A binder for this DUF2141 domain-containing protein from Jiulongibacter sediminis faces a mixed chemical problem. The site combines aromatic and aliphatic side chains on strands with loops that carry both hydrophobic and charged groups, and covering it means displacing water from all of them.

Target sequence: MLSTFLVILYFGLFYSNGELSVTVPDLKNTEAPIYMAIYKDNEDFLNTKKMFTGAKAEPNGNKSAVLKVELPEGEYALAIFQDINGNGELDTNILGIPKEPYGFSKNYKPVFSAPKFRDCSIEVKQDTKVSIRLLD

Starting minibinder, 83 residues: DPSSFFSGFEGAFSTPKSKEEMVEAFKKMGFSQKEAEELYDLVRYVYSELAKGRSVNVTIKGRTFTVSNIYDLERAIKKTANQ

Backbone model:
Amino acid sequence: MLSTFLVILYFGLFYSNGELSVTVPDLKNTEAPIYMAIYKDNEDFLNTKKMFTGAKAEPNGNKSAVLKVELPEGEYALAIFQDINGNGELDTNILGIPKEPYGFSKNYKPVFSAPKFRDCSIEVKQDTKVSIRLLD
Amino acid sequence: DPSSFFSGFEGAFSTPKSKEEMVEAFKKMGFSQKEAEELYDLVRYVYSELAKGRSVNVTIKGRTFTVSNIYDLERAIKKTANQ
Repeated sequence: MLSTFLVILYFGLFYSNGELSVTVPDLKNTEAPIYMAIYKDNEDFLNTKKMFTGAKAEPNGNKSAVLKVELPEGEYALAIFQDINGNGELDTNILGIPKEPYGFSKNYKPVFSAPKFRDCSIEVKQDTKVSIRLLD
Repeated sequence: DPSSFFSGFEGAFSTPKSKEEMVEAFKKMGFSQKEAEELYDLVRYVYSELAKGRSVNVTIKGRTFTVSNIYDLERAIKKTANQ
């Protein structure tokens, strides 16, 4: 009886995932896919290393989309873009400003350089719901 | 693996491009060679001031703009292109 309880607690400590739901409201383009990049390590945010994981949502004619992903509980930074031309890339102008709609967790708007992880970081728990509005 | 379907955000808000790349881009927007070179130097100056947390006034083709972020700079450049 006690051994069974300890085993259950032990597995519970190793399996500590949360579901992250990201709502992207007020879409101007209701067809193009929305991609989300998820970063865990602030040294890797946007510019130096691959994302931790990602997600995709199709608006399917709706004015909003929801991206859902299961993550280990912890701190993450999120970046989204809508791939208007379907090339799987976020195109930028000569100043590095995205040409396609984009957004960051906490609705952070960059001033002149890439956002820092701390500017965008959120805590993912069992059920975490956030909203990210596309900037254009 | 979702990362295999898109390249993430590498390059977004990255700086700087080479002088040659920026000058050629400005020339395609309608700036002369001399104007494009001056604009390159201005961009570097603005980035330096923004990194210090400062807003700056810039003059492009005789028009003055207050620049507090990179979007203000983009608008100032676009408004003076093909003038």

Every structure and binding effect here comes from a model's assessment of a predicted interface, not from measurement. Each round mutates the template, the best binder so far. Mutations always refer to the binder, and target residues are labelled as such.

Round 1 makes Glu10Gln + Lys17Gln + Leu50Glu. The original residues, in order, graze target Leu46 and rest against target Ile94 and Phe112. Predicted binding is reduced. Binder Glu50 forms a salt bridge with target Lys109, but the binder shifts, and the new bridge probably does not repay the lost packing.

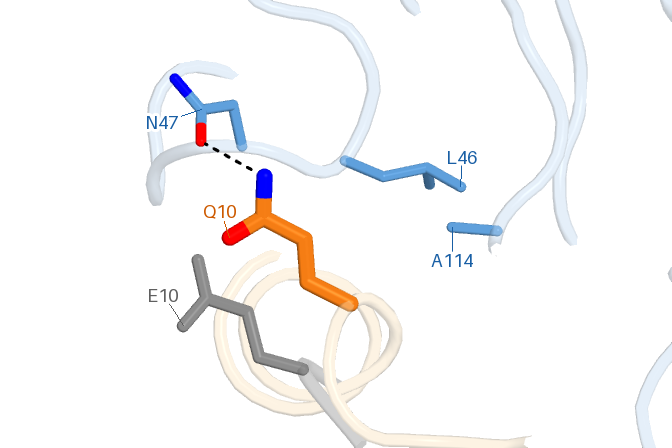
Glu10Gln near target Leu46, Asn47 and Ala114, with the old binder overlaid on the new pose (old side chain gray, new orange, target blue). Here and below, any dashes link polar atoms that lie close in one sampled model; the text goes by what most predictions agree on, which may be fewer bonds.

Round 2 tries Phe9Leu + Ile70Leu + Glu74Trp. Binder Phe9 sits among target Ala37, Leu46, Ala79, Ile80, Phe81 and Leu90; binder Ile70 touches target Leu95, Ile97 and Phe112; binder Glu74 hydrogen-bonds to target Asn93. The variant comes out behind in the prediction. Its placement is uncertain, so contacts cannot explain why.

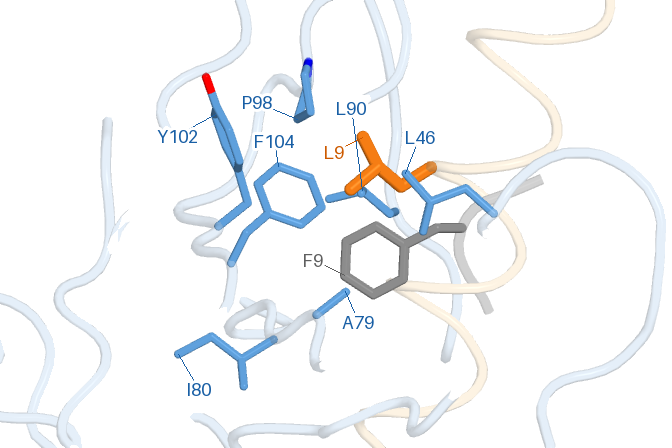
Phe9Leu, overlaid on the template pose, among target Leu46, Ala79 and Leu90.

Round 3 brings Gly11Lys + Phe13Tyr + Val43Ala. Binder Phe13 nestles against target Pro98, Tyr102, Phe104 and Pro110, while the glycine skims target Gly96 and the valine meets target Leu95. The set is predicted to destabilize the complex severely. No reliable pose emerges; one possible cause is a hydroxyl forced into snug, nonpolar surroundings.

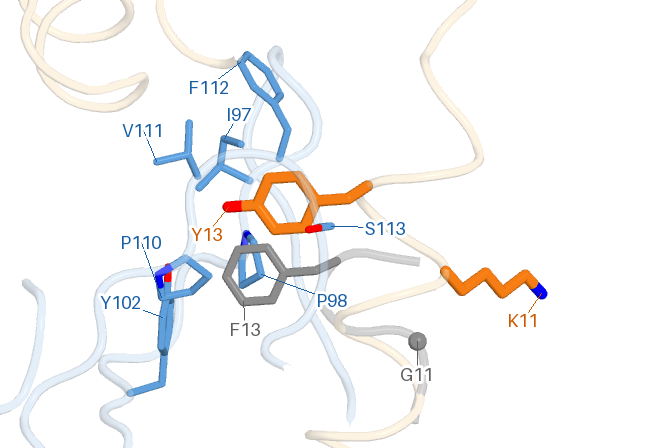
Phe13Tyr and Gly11Lys beside target Pro98, Tyr102 and Pro110.

In round 4, Ser7Asp + Phe9Val + Glu74Phe revisits two positions and replaces a serine whose backbone bonds to target Gly88. This binder is much less likely to bind, by the model, and cannot be placed confidently. Valine may be too small for the phenylalanine's pocket.

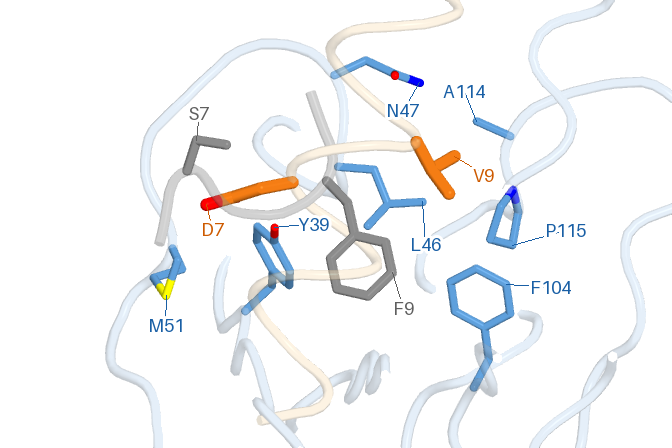
Phe9Val and Ser7Asp on the template pose, near target Tyr39, Leu46 and Met51.

Round 5 tests Ser7Thr + Tyr47Phe + Ile70Thr. Binder Tyr47 hydrogen-bonds to the backbone of target Leu95, a residue the isoleucine also touches. Predicted binding falls sharply, leaving no trustworthy pose. Losing the tyrosine hydroxyl and making a hydrophobic contact polar could both contribute.

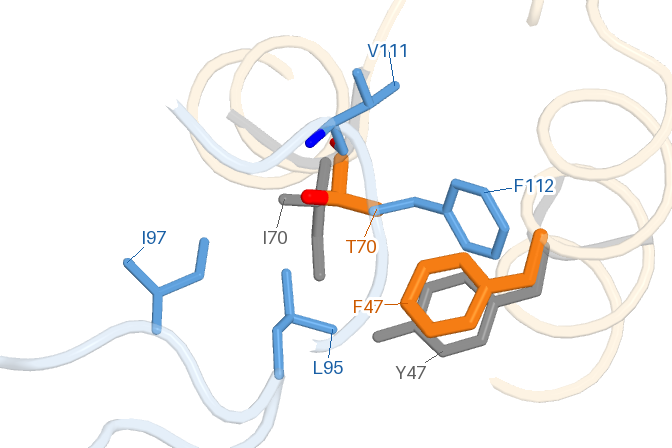
Ile70Thr and Tyr47Phe on the template pose, by target Leu95, Ile97 and Phe112.

Round 6 introduces Asn57Thr + Ile70Lys + Glu74Val. The asparagine has no stable target partner, while the other two share target Ile97. The combination is predicted to be very harmful. The geometry is unresolved, but burying a lysine's charge would plausibly be costly.

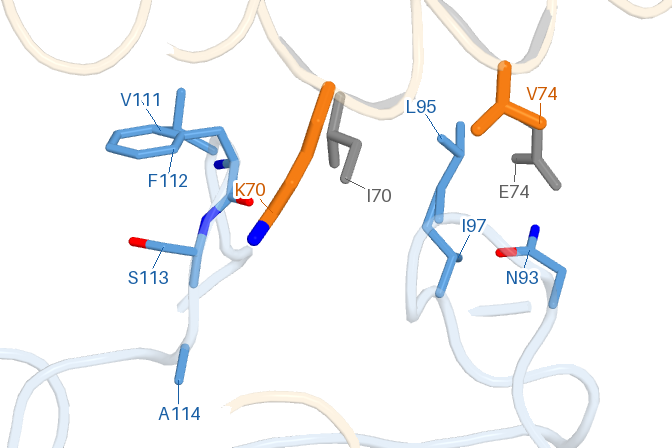
Ile70Lys and Glu74Val on the template pose, facing target Asn93, Leu95 and Ile97.

Round 7 makes Leu50His + Ala51Val + Tyr71Gln. The first two positions lean on target Phe112; binder Tyr71 covers target Ile97 and Lys109 and hydrogen-bonds to target Tyr102 and the Pro110 backbone. The variant comes out far behind in the prediction. It finds no dependable pose, perhaps because it gives up too much nonpolar surface.

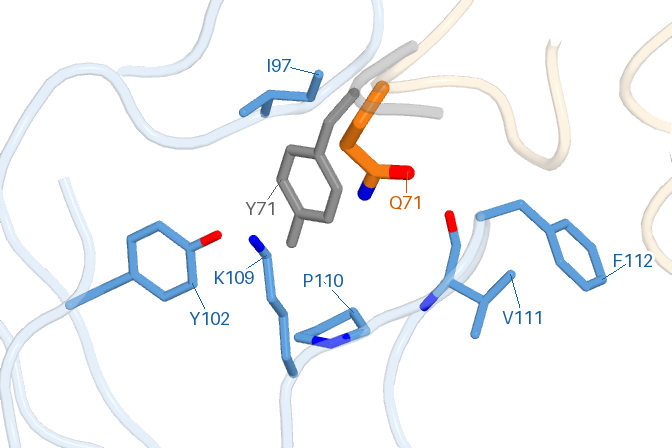
Tyr71Gln on the template pose, beside target Ile97, Tyr102 and Pro110.

In round 8, Phe13Lys + Met22Ala + Glu74Val replaces residues touching target Phe104, Ile94 and Asn93, respectively. Predicted binding is greatly reduced, and the arrangement is uncertain. Trading an enclosed ring for a charge is a likely cause.

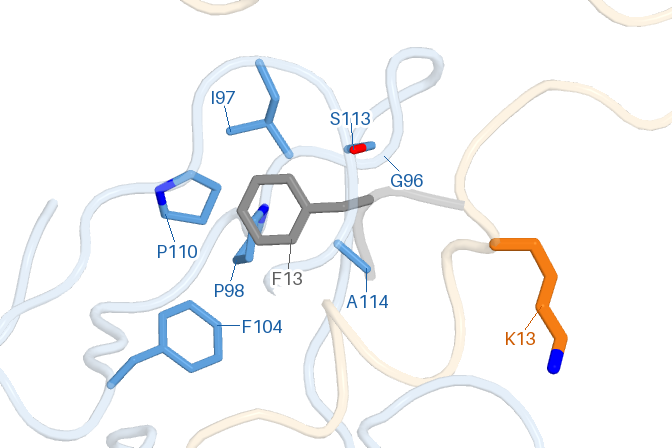
Phe13Lys on the template pose, among target Pro98, Phe104 and Pro110.

Round 9 combines Phe9Leu + Tyr47Phe + Asn69His, at positions contacting the target's Phe81 pocket, Leu95 backbone and Val111. It is predicted to destabilize the complex. The pose moves: binder Leu9 now meets target Pro98 and Phe104, while binder Phe13 loses target Phe104 and its backbone bond to target Gly96. Binder Phe47 rests on target Phe112 instead of hydrogen-bonding. The old residues may have held the binder in register.

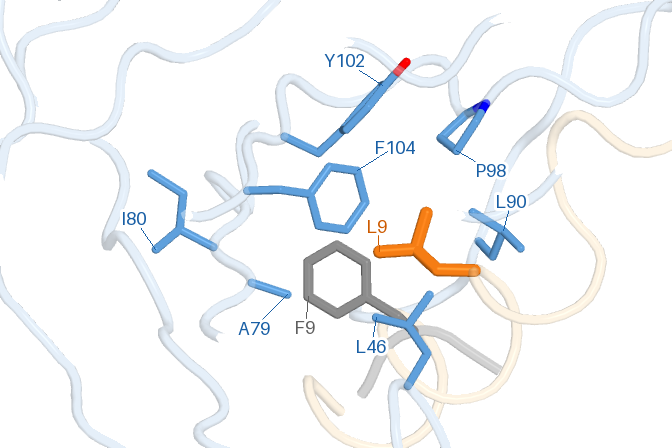
Phe9Leu with target Leu90, Pro98 and Phe104.

Round 10 applies Met22Ala + Phe31Tyr + Tyr71Phe, still to the starting design. The methionine touches target Ile94, binder Phe31 has no lasting target contact, and the tyrosine bonds to target Tyr102 and Pro110. Predicted binding is improved, and all three mutations enter the template. Binder Ala22 still reaches target Ile94, and binder Phe71 lies against target Ile97, Pro110 and Val111. This suggests the ring matters more there than the hydroxyl, though no mutation is tested alone.

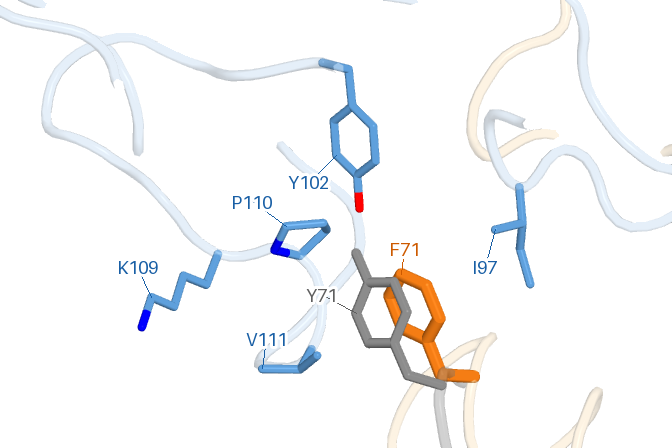
Tyr71Phe against target Ile97, Pro110 and Val111.

Round 11 tries Phe5Glu + Phe6Asp + Gly8Leu. Both rings touch target Tyr35, the second also covers target Ala37, Met51 and Phe81, and the glycine only brushes target Phe81 and Leu90. The set is predicted to stabilize the complex and is carried forward. Binder Leu8 takes over target Ala37, Met51 and Phe81, both acids form salt bridges with target Lys50, and binder Ser7 bonds to target Tyr39 and the Lys49 backbone. The loop apparently gains polar partners while keeping the hydrophobic patch covered.

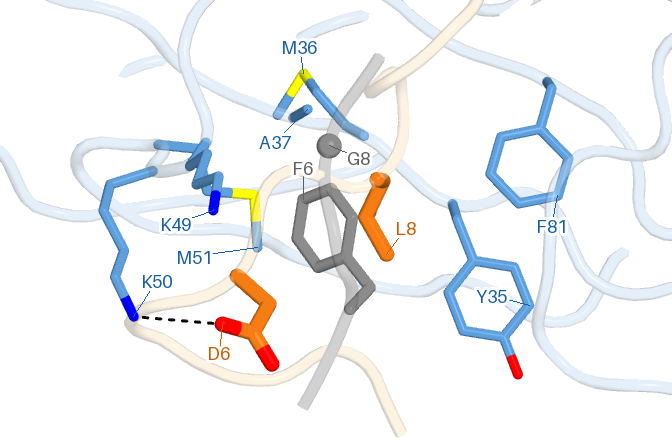
Phe6Asp and Gly8Leu near target Lys50, Met51 and Phe81, with the old binder overlaid on the new pose.

In round 12, Pro2Val + Phe9Val + Phe13Tyr changes a proline lying on target Tyr35 and both pocket-filling rings. The model finds binding far less likely and offers no convincing pose. As in rounds 3 and 4, poorly fitted pockets are a reasonable suspicion.

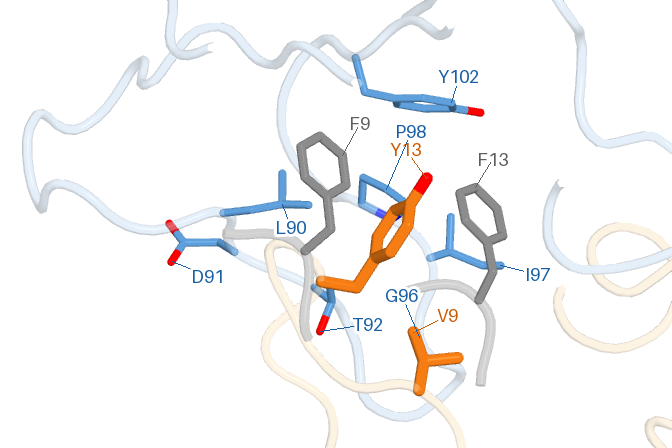
Phe13Tyr and Phe9Val on the template pose, near target Leu90, Pro98 and Tyr102.

Round 13 makes Asp6Gln + Glu21Lys + Tyr47Leu. The old residues pair with target Lys50, graze target Ile94 and bond to the target's Leu95 backbone, respectively. The result is predicted to be strongly harmful. Binder Gln6 bonds to the backbone of target Lys49, but the other two lose steady contact. The missing salt bridge and tyrosine bond may explain the drop.

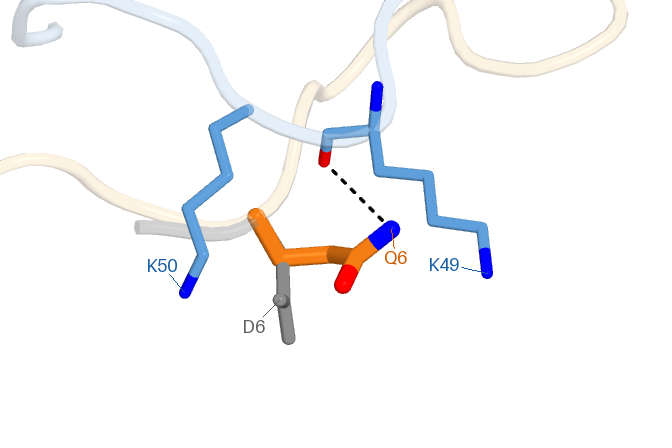
Asp6Gln beside target Lys49 and Lys50.

Round 14 tests Leu50Lys + Ala51Ile + Phe71Leu. The leucine now only skims target Phe112 and Ser113, the alanine has no regular partner, and the ring rests on target Ile97. Predicted binding drops steeply, with no credible pose. Possibly leucine cannot replace the ring's broad face.

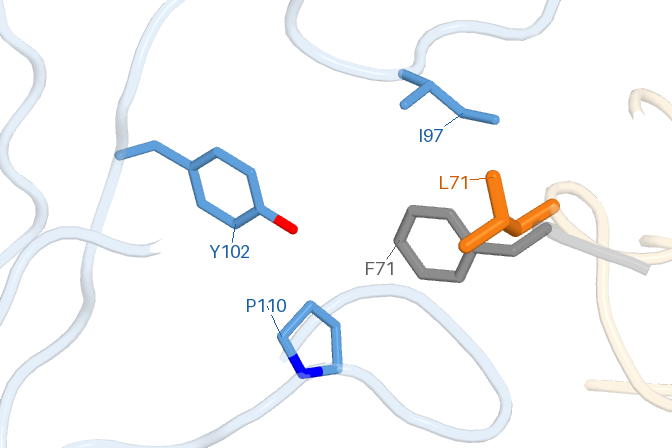
Phe71Leu on the template pose, by target Ile97, Tyr102 and Pro110.

Round 15 brings Glu5Gln + Ala25Lys + Asn69Trp, replacing partners of target Lys50, Ile94 and Val111. It comes out behind in the prediction. Binder Trp69 spreads across target Val111 to Ala114, yet both salt bridges to target Lys50 disappear, which may outweigh the added packing.

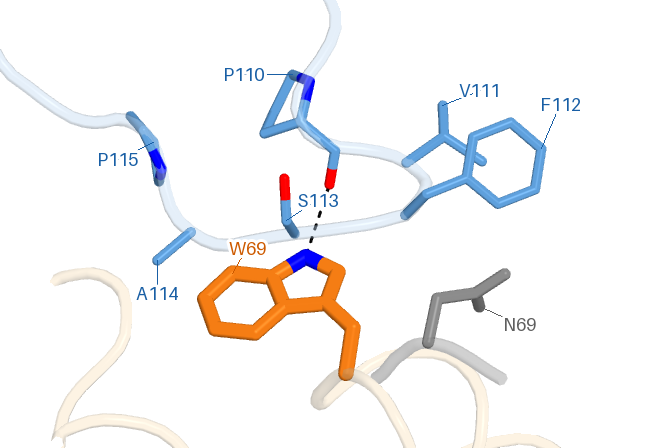
Asn69Trp along target Val111, Phe112 and Ala114.

Round 16 tries Asp1Asn + Asp6Glu + Glu74Tyr. Binder Asp1 makes no steady contact, binder Asp6 pairs with target Lys50, and binder Glu74 meets target Asn93, Leu95 and Ile97. Predicted binding is essentially unchanged, so the template stays. Binder Glu6 lacks the salt bridge, while binder Tyr74 keeps the same neighbours without the hydrogen bond. Extra packing around target Leu95 may compensate.

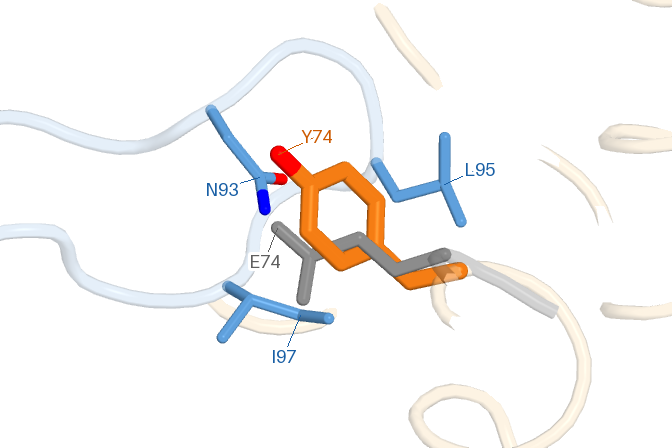
Glu74Tyr with target Asn93, Leu95 and Ile97.

Round 17 makes Ala51Pro + Lys52Arg + Glu74Gln. Only the glutamate steadily engages the target, at Asn93, Leu95 and Ile97. The variant comes out ahead in the prediction and becomes the template. Binder Gln74 preserves those contacts, binder Pro51 has no steady partner, and binder Arg52 hydrogen-bonds to target Tyr108 and Ser113 and forms a salt bridge with target Asp119. Arginine's ability to serve several partners is a plausible reason, though its effect is not isolated.

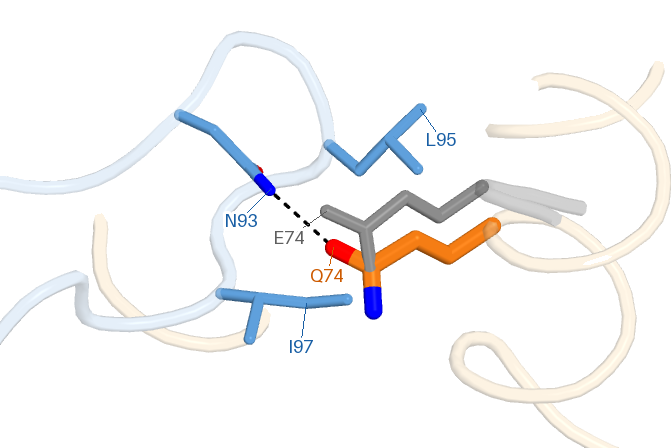
Glu74Gln with target Asn93, Leu95 and Ile97.

This template is the best design overall, predicted to bind far better than the start. It carries Phe5Glu + Phe6Asp + Gly8Leu + Met22Ala + Phe31Tyr + Ala51Pro + Lys52Arg + Tyr71Phe + Glu74Gln.

Final sequence: DPSSEDSLFEGAFSTPKSKEEAVEAFKKMGYSQKEAEELYDLVRYVYSELPRGRSVNVTIKGRTFTVSNIFDLQRAIKKTANQ

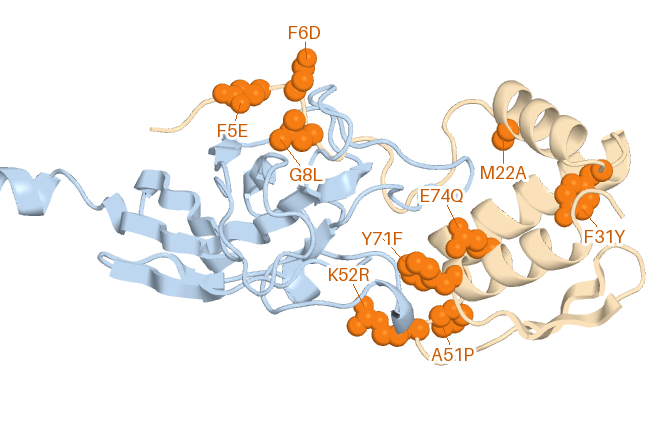
The whole final complex, target pale blue and binder pale orange, with side chains that differ from the start as orange spheres.

Because mutations come in groups, each positional preference is an inference. The predictions favor phenylalanines at binder positions 9 and 13 to fill the hydrophobic pockets, Leu8 to cover target Met51 and Phe81, and binder Ile70 and Phe71 around target Ile97. Around this core they favor polar groups with specific partners: acids at binder positions 5 and 6 near target Lys50, binder Ser7 at target Tyr39, binder Tyr47 at the target's Leu95 backbone, and binder Arg52 at target Asp119. Binder position 74 is more tolerant, accepting glutamate, glutamine or tyrosine. On the binder, the predictions argue against shrinking Phe9, adding a hydroxyl or charge at 13, losing the hydroxyl at 47 or the ring at 71, making Leu50 polar, and replacing Ile70.